Biochemist: Which surface does this 71-residue minibinder cover on its target, a bacterial RimJ/RimL family protein N-acetyltransferase?

The target is: MSSYLETHRLRLRQWQVTDLSGLRALCTDAKVMEFFPAPLQEREILAFYQRHQAAIGERGFGFWAVERKDCGEFIGFVGLNAPRFDAHFVPCLEIGWRLLPDAWGQGFATEAANACLQFGFDRLGADEIVSFTARVNKRSQAVMQRIGMQTSDADDFEHPLVAVGDRLRPHVLYRKRAPAL

The starting binder is: GYKYNWDDPEELARDFERDVVRLLDLAEENEGSERFDAIVRELDALLKSPDGRYYLEYMQRVLGDQLFYEF

Computed backbone of the complex, before any changes:
Amino acid sequence: MSSYLETHRLRLRQWQVTDLSGLRALCTDAKVMEFFPAPLQEREILAFYQRHQAAIGERGFGFWAVERKDCGEFIGFVGLNAPRFDAHFVPCLEIGWRLLPDAWGQGFATEAANACLQFGFDRLGADEIVSFTARVNKRSQAVMQRIGMQTSDADDFEHPLVAVGDRLRPHVLYRKRAPAL
Amino acid sequence: GYKYNWDDPEELARDFERDVVRLLDLAEENEGSERFDAIVRELDALLKSPDGRYYLEYMQRVLGDQLFYEF
């Protein structure tokens, strides 16, 4: 019982084994991984695949595989998750994305993320959805701003899973509340 | 067939990963050929096997919160 989302140009869908090659490329690409502590190892890539495939099948949401409708190409993932690390805003529902470089600059992250926000508010009944990234990651922050999320310095945090002193440890938190009806 | 040491979870994980990576490499090498579909079916079956389920459960315990940070 898989769920999926459609936008004008994209399908956000259940993972299939043929996505593993694209996920491997995504998680080891130097440009994609610039704002993450390290490229993922094969075991981490496989675990990510299996976890989100199971989550989508069992709960109806997760980080979905994203494909372009015009060519069927896998371009990355976008979706919703409940992070488990210790932070002032957890428990929460987060939105996240990661796309292959060839898919950048075409509004795909914004388009997919807006569909995920609508799903989270309408189908899951979330009152608020959050997103977070390293302070130095301006590209992801730009997407957060384009989808109408807002940030406050009071919400800044240090990510507990990034080493003390690492330039990636300072993080910003963006929030969006469910729209008034 | 596939043989994994269930008494040693880390050995099982390494051996399972090796087999999955081998099949994934073979699928990439054979994209567009007659063998591609058979390789993909074997990979899918391995991931859905009882060993694949054990692997997922083990890796979720070992990686814990690490899988979910920074997207």
């Amino acid at each position: 019982m898989s769920s999926y989302l459609e936008t004008h140009r994209l399908r956000l869908r259940q993972w299939q084994v043929t996505d593993l090659s694209g996920l491997r490329a995504l998680c080891t690409d130097a440009k994609v991984m610039e704002f993450f502590p390290a490229p993922l190892q094969e075991r981490e890539i496989l675990a990510f695949y299996q976890r989100h495939q199971a989550a989508i099948g069992e709960r109806g949401f997760g980080f979905w595989a994203v494909e372009r409708k015009d060519c069927g190409e896998f371009i990355g993932f976008v979706g919703l998750n409940a992070p488990r690390f210790d932070a002032h805003f957890v428990p929460c529902l987060e939105i996240g994305w990661r796309l292959l470089p060839d898919a950048w600059g075409q509004g795909f992250a914004t388009e997919a993320a807006n569909a995920c926000l609508q799903f989270g508010f309408d189908r899951l009944g979330a009152d608020e959805i959050v997103s977070f990234t390293a302070r130095v990651n301006k590209r992801s922050q730009a997407v957060m701003q384009r989808i109408g999320m807002q940030t406050s310095d009071a919400d800044d945090f240090e990510h507990p899973l990034v080493a003390v002193g690492d330039r990636l440890r300072p993080h910003v938190l963006y929030r969006k509340r469910a729209p008034a009806l | 067939g596939y043989k994994y040491n269930w008494d040693d979870p880390e050995e099982l994980a390494r051996d399972f990963e090796r087999d999955v990576v081998r099949l994934l490499d073979l699928a990439e090498e054979n994209e567009g050929s007659e063998r591609f579909d058979a390789i993909v079916r074997e990979l899918d079956a391995l991931l859905k096997s009882p060993d694949g389920r054990y692997y997922l459960e083990y890796m979720q315990r070992v990686l814990g919160d690490q899988l979910f940070y920074e997207f």

Structural biologist: Its three helices lie across a helical face running from target Val17 to Gln50, and its tail reaches toward neighboring loops. All the structures and binding outcomes here are computed predictions, not experimental measurements.

Biochemist: What happens when the binder takes alanine 13 to tyrosine and phenylalanine 68 to glutamine?

Structural biologist: The mutant ranks worse. Tyr13, in the binder's first helix, finds no stable partner, and tail position 68 stops packing against target Arg84. A backbone hydrogen bond to target Arg98 also disappears. Losing the ring may loosen the tail, though either edit could be responsible.

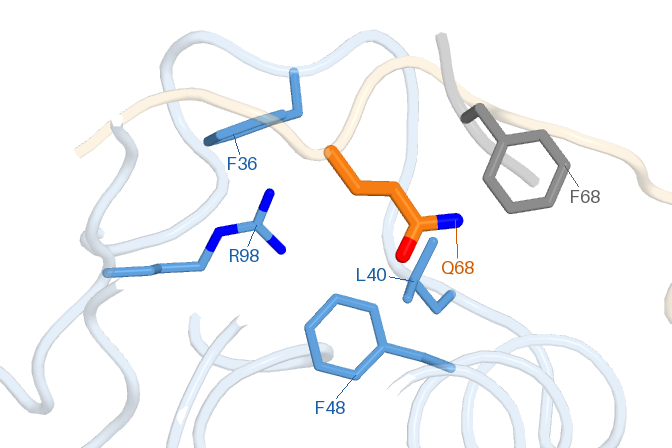
Phenylalanine 68 to glutamine, with the old side chain overlaid in gray, the new in orange, and target Phe36, Leu40, Phe48 and Arg98 in blue. The close-ups each come from a single predicted structure, whose polar contacts are dashed; the text counts only contacts that most of the models share.

Biochemist: And aspartate 15 to glutamine with valine 40 to alanine?

Structural biologist: The ranking hardly moves. Binder position 15 has no lasting target contact either way. In the second helix, alanine only grazes target Thr18, where valine packed, so that contact seems dispensable.

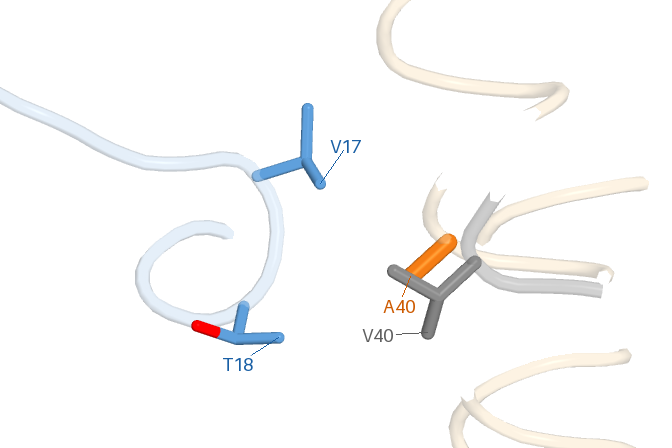
Valine 40 to alanine beside target Val17 and Thr18.

Biochemist: What about leucine 43 to tyrosine and tyrosine 69 to phenylalanine?

Structural biologist: That pair ranks far worse. Without its hydroxyl, the tail ring keeps target Pro37 and Val162 but loses His159 and Leu161. Binder Tyr43 adds target Tyr49, while the first helix loses contacts with target Arg24 and Glu42. Added bulk may shift the helices, but the two effects cannot be separated.

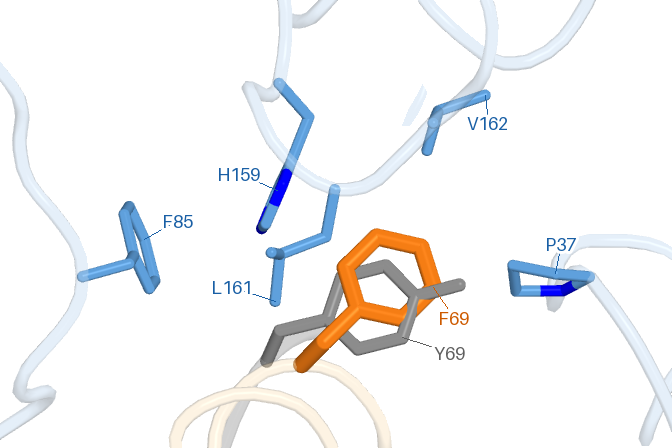
Tyrosine 69 to phenylalanine among target Pro37, His159, Leu161 and Val162.

Biochemist: Glutamate 28 to tyrosine with phenylalanine 68 to tryptophan?

Structural biologist: It comes out about level. Binder position 28 gives up a hydrogen bond to target Ser21 and a salt bridge to Arg24. Meanwhile, binder Trp68 meets target Arg51, and binder Leu47 engages target Tyr49 and Gln50, perhaps compensating.

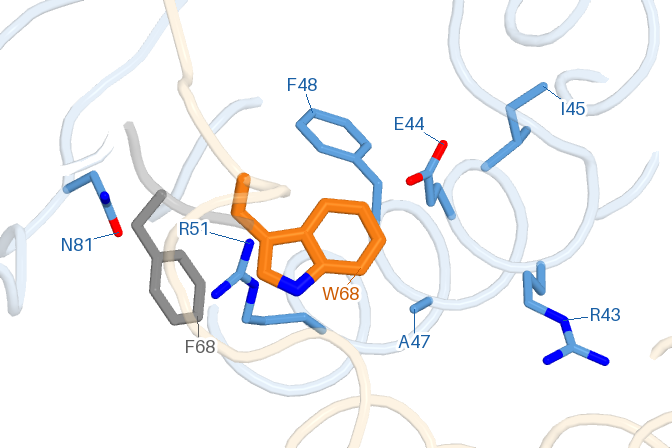
Phenylalanine 68 to tryptophan near target Ala47, Phe48 and Arg51.

Biochemist: How do valine 20 to alanine and glutamate 70 to glutamine fare?

Structural biologist: The calculation favors them, and this mutant becomes the working design. Binder Ala20 still touches target Leu46, while Gln70 loses the backbone hydrogen bond to target Arg98. Binder Leu47 gains packing with target Tyr49 and a backbone hydrogen bond to Gln50. The smaller alanine may let the helices settle, though neither edit is tested alone.

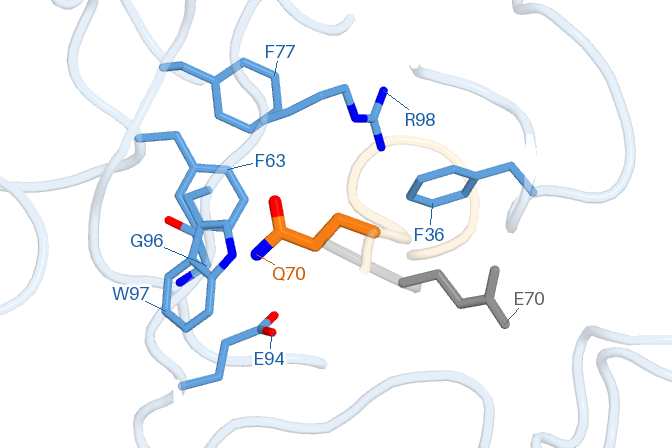
Glutamate 70 to glutamine near target Phe36, Glu94 and Arg98.

Biochemist: From there, glutamine 60 to methionine and leucine 67 to tyrosine?

Structural biologist: There is little difference in rank. Methionine in the third helix rests more fully against target Arg51, while the tail's new tyrosine keeps target Glu44 but loses Ala47, possibly an even trade.

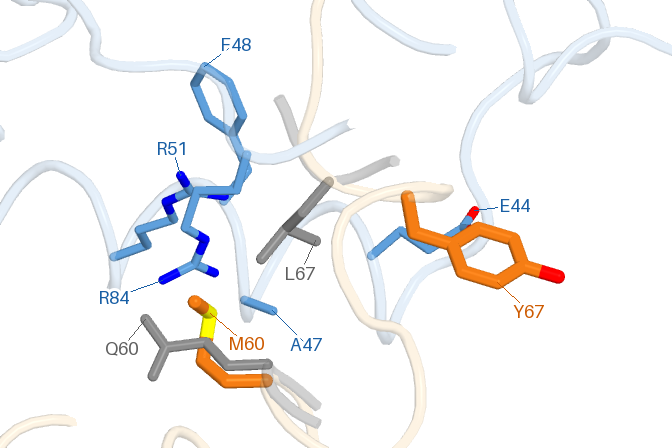
Leucine 67 to tyrosine and glutamine 60 to methionine, with target Glu44, Ala47 and Arg51.

Biochemist: Leucine 24 to valine and tyrosine 69 to glutamine?

Structural biologist: These are disfavored. The shorter valine reaches target Leu20 but no longer Arg24. Glutamine merely brushes target Leu161, where tyrosine engaged His159, Val162 and His171. Both edits reduce packing, which plausibly explains the drop.

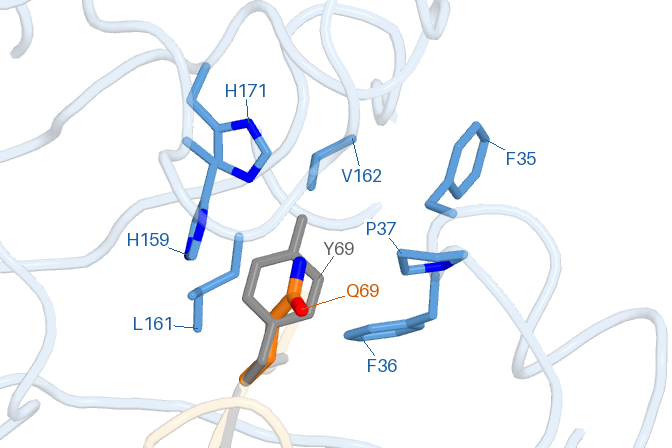
Tyrosine 69 to glutamine near target His159, Leu161, Val162 and His171.

Biochemist: What of tyrosine 55 to phenylalanine with glutamine 66 to arginine?

Structural biologist: This ranks better, and both edits enter the working design. In the binder's third helix, Phe55 lies against target Arg43 and Leu46, which tyrosine only skimmed. A ring without a hydroxyl may better suit leucine and the hydrocarbon stem of arginine. Binder Arg66 makes less contact with target Leu161 than glutamine did.

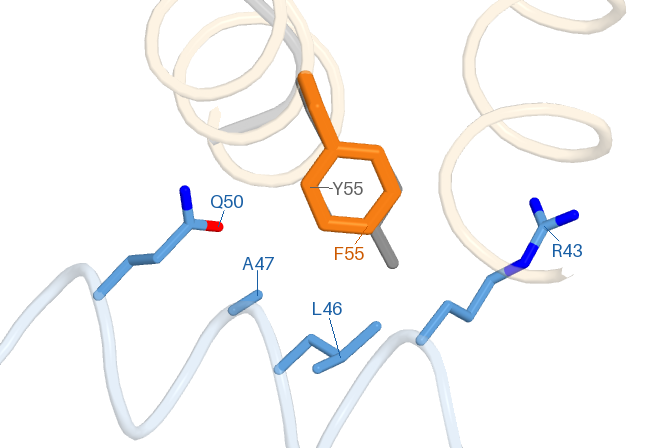
Tyrosine 55 to phenylalanine beside target Arg43, Leu46, Ala47 and Gln50.

Biochemist: Aspartate 44 to isoleucine and tyrosine 69 to valine?

Structural biologist: The mutant ranks below the working design. Binder position 44 touches target Val17 either way. Valine picks up target Phe85 but loses Pro37 and Val162, suggesting it is too short to span these loops.

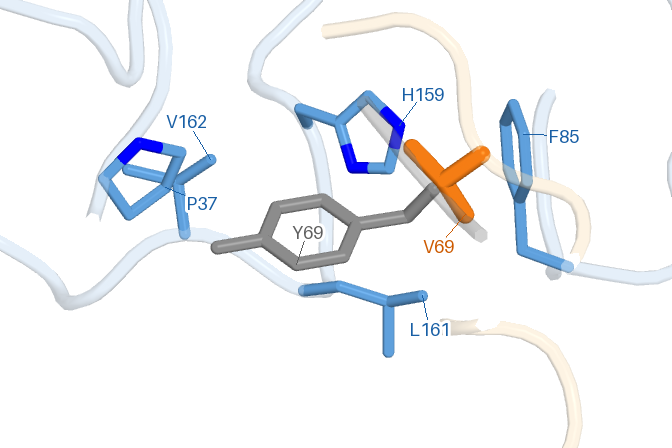
Tyrosine 69 to valine among target Pro37, Phe85, His159, Leu161 and Val162.

Biochemist: Glutamate 10 to lysine with arginine 66 to glutamine?

Structural biologist: The rank is essentially unchanged, although binder position 10 loses its salt bridge to target Arg43. The restored glutamine, like arginine, only grazes target Leu161. That hints that binder Phe55 drove the earlier gain, though the lysine clouds the comparison.

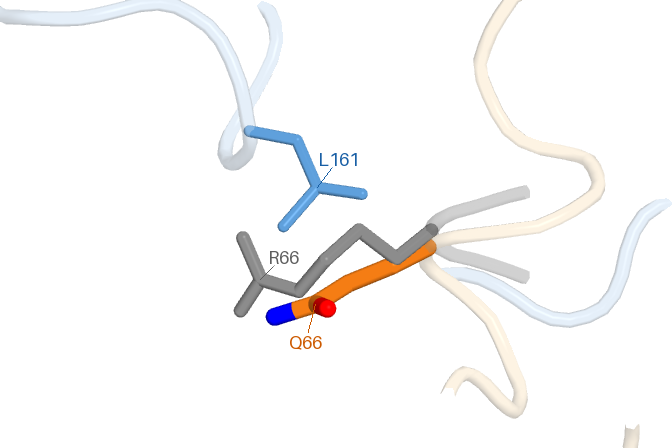
Arginine 66 to glutamine beside target Leu161.

Biochemist: How about leucine 24 to phenylalanine and phenylalanine 71 to tyrosine?

Structural biologist: The calculation strongly disfavors them. Binder position 24 keeps its partners, but the terminal ring leaves target Leu40, Phe48, Phe77 and Arg98 for Phe35, Phe36 and Pro37. That largely nonpolar pocket may not accommodate a hydroxyl, although the bulkier binder Phe24 could also contribute.

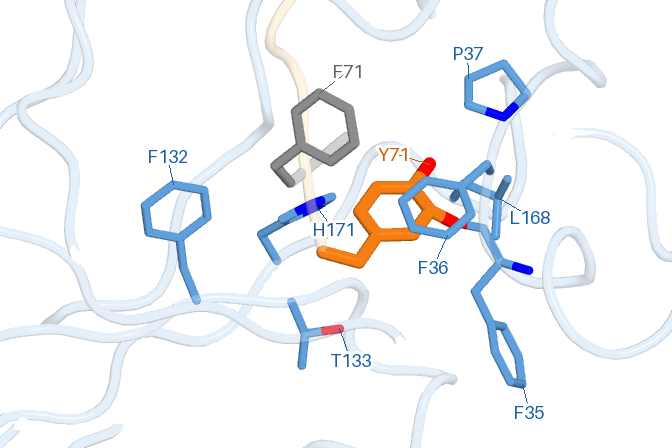
Phenylalanine 71 to tyrosine with target Phe35, Phe36 and Pro37.

Biochemist: Tyrosine 2 to lysine and glutamine 70 to phenylalanine?

Structural biologist: It is roughly a tie. Binder position 2 stays off the interface. Binder Phe70 gains packing with target Leu40 and a backbone hydrogen bond to Arg98, but binder Phe71 loses that arginine, perhaps canceling the benefit.

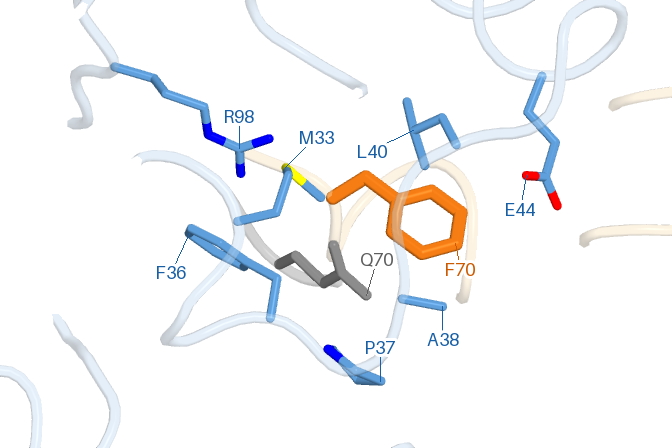
Glutamine 70 to phenylalanine near target Phe36, Leu40 and Arg98.

Biochemist: Aspartate 25 to asparagine with glutamine 60 to serine?

Structural biologist: The pair is neither favored nor disfavored. Asparagine replaces the salt bridge to target Arg24 with a hydrogen bond, and serine forms one with target Arg51. Neutral polar partners appear adequate here.

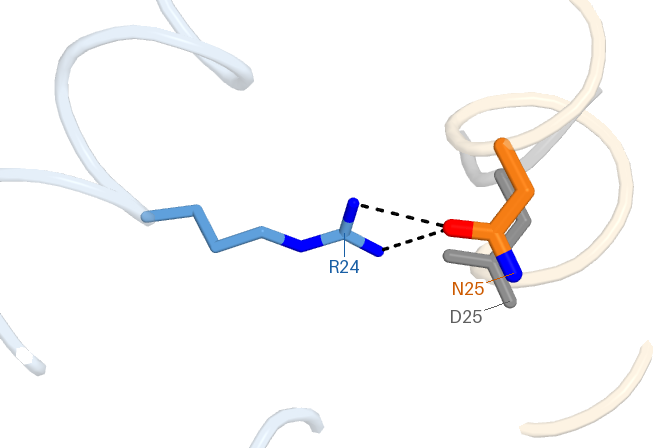
Aspartate 25 to asparagine beside target Arg24.

Biochemist: And methionine 59 to leucine with phenylalanine 68 to tyrosine?

Structural biologist: This too ranks about the same. Leucine preserves the third helix's nonpolar contact with target Arg43 and Ala47, though not Glu44. Tyrosine hydrogen bonds to target Arg84 as binder Asp65 stops packing there.

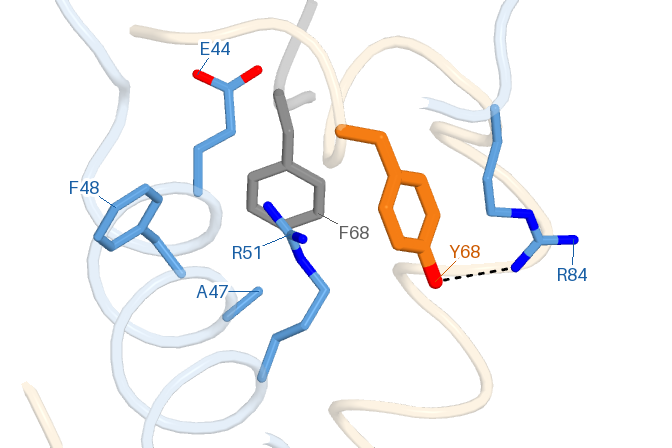
Phenylalanine 68 to tyrosine near target Arg51 and Arg84.

Biochemist: Methionine 59 to aspartate and leucine 67 to histidine?

Structural biologist: Together they rank worse. Both positions lose target Ala47, although histidine hydrogen bonds to target Glu44. Polar groups probably cover that alanine's methyl poorly, and aspartate may be unwelcome near the acidic Glu44.

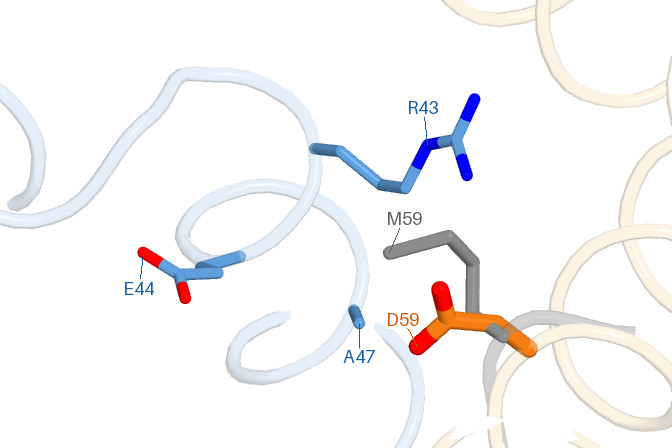
Methionine 59 to aspartate beside target Arg43, Glu44 and Ala47.

Biochemist: What follows from glutamate 17 to asparagine and alanine 20 to isoleucine?

Structural biologist: The mutant ranks much worse. Asparagine keeps the hydrogen bond to the backbone of target Arg43 but cannot form the salt bridge. Isoleucine still meets target Leu46, yet binder Glu28 lets go of target Ser21 and Arg24. Lost charge, added bulk or both may displace the first helix.

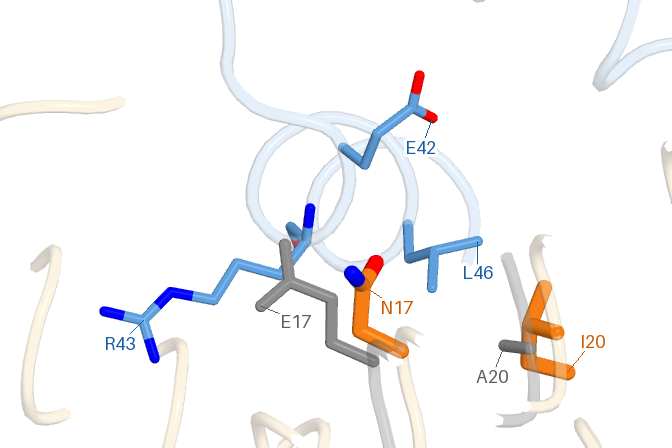
Glutamate 17 to asparagine and alanine 20 to isoleucine, with target Glu42, Arg43 and Leu46.

Biochemist: Leucine 24 to glutamate with phenylalanine 68 to tyrosine?

Structural biologist: This is disfavored by the calculation. Glutamate pairs with target Arg24 but sits near the like charge of target Glu42, and binder Asp25 loses its own bridge to that arginine. Tyrosine keeps target Arg51 and is tolerated alongside binder Leu59, so glutamate is the likelier cause.

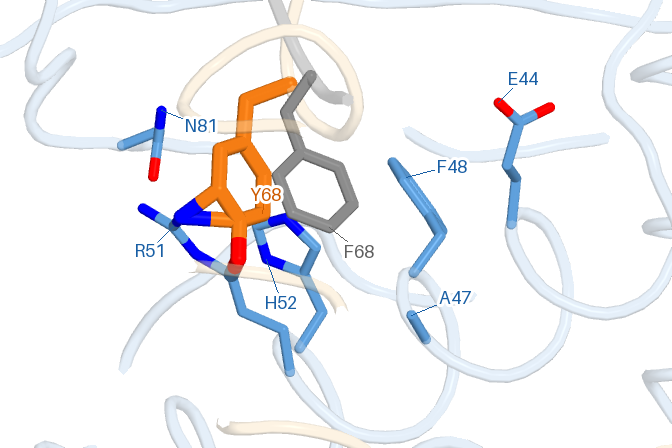
Phenylalanine 68 to tyrosine near target Ala47, Phe48 and Arg51.

Biochemist: Which design ranks best overall?

Structural biologist: The working design, carrying valine 20 to alanine, tyrosine 55 to phenylalanine, glutamine 66 to arginine and glutamate 70 to glutamine. It ranks far better than the start, and its interface is predicted with confidence.

Its sequence is: GYKYNWDDPEELARDFERDAVRLLDLAEENEGSERFDAIVRELDALLKSPDGRYFLEYMQRVLGDRLFYQF

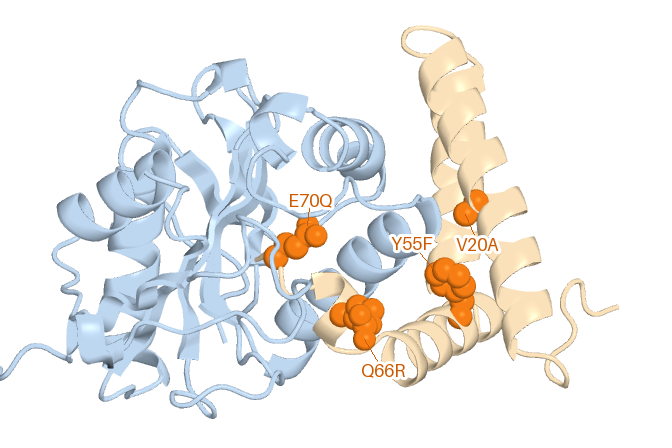
The final complex, with the target pale blue, the binder pale orange and side chains that differ from the start as orange spheres.

Biochemist: So what does this target want from a binder?

Structural biologist: With paired edits, each preference is an inference. In the binder's first helix, the predictions favor glutamate at 17 for target Arg43, a small residue at 20 against target Leu46, and leucine at 24 against target Leu20 and Arg24. They favor nonpolar cover over target Arg43 to Ala47, from binder Phe55, methionine or leucine at 59, and leucine or tyrosine at 67. The tail does best with an aromatic ring at 68, tyrosine at 69 spanning the target loops, and phenylalanine at 71 beside target Phe48 and Phe77.

Binder positions 2, 10, 15, 25, 40, 60, 66 and 70 look tolerant. The predictions argue against extra bulk at binder positions 20, 24 and 43, acids at 24 and 59, losing the charge at 17, replacing Tyr69, and adding a hydroxyl at 71.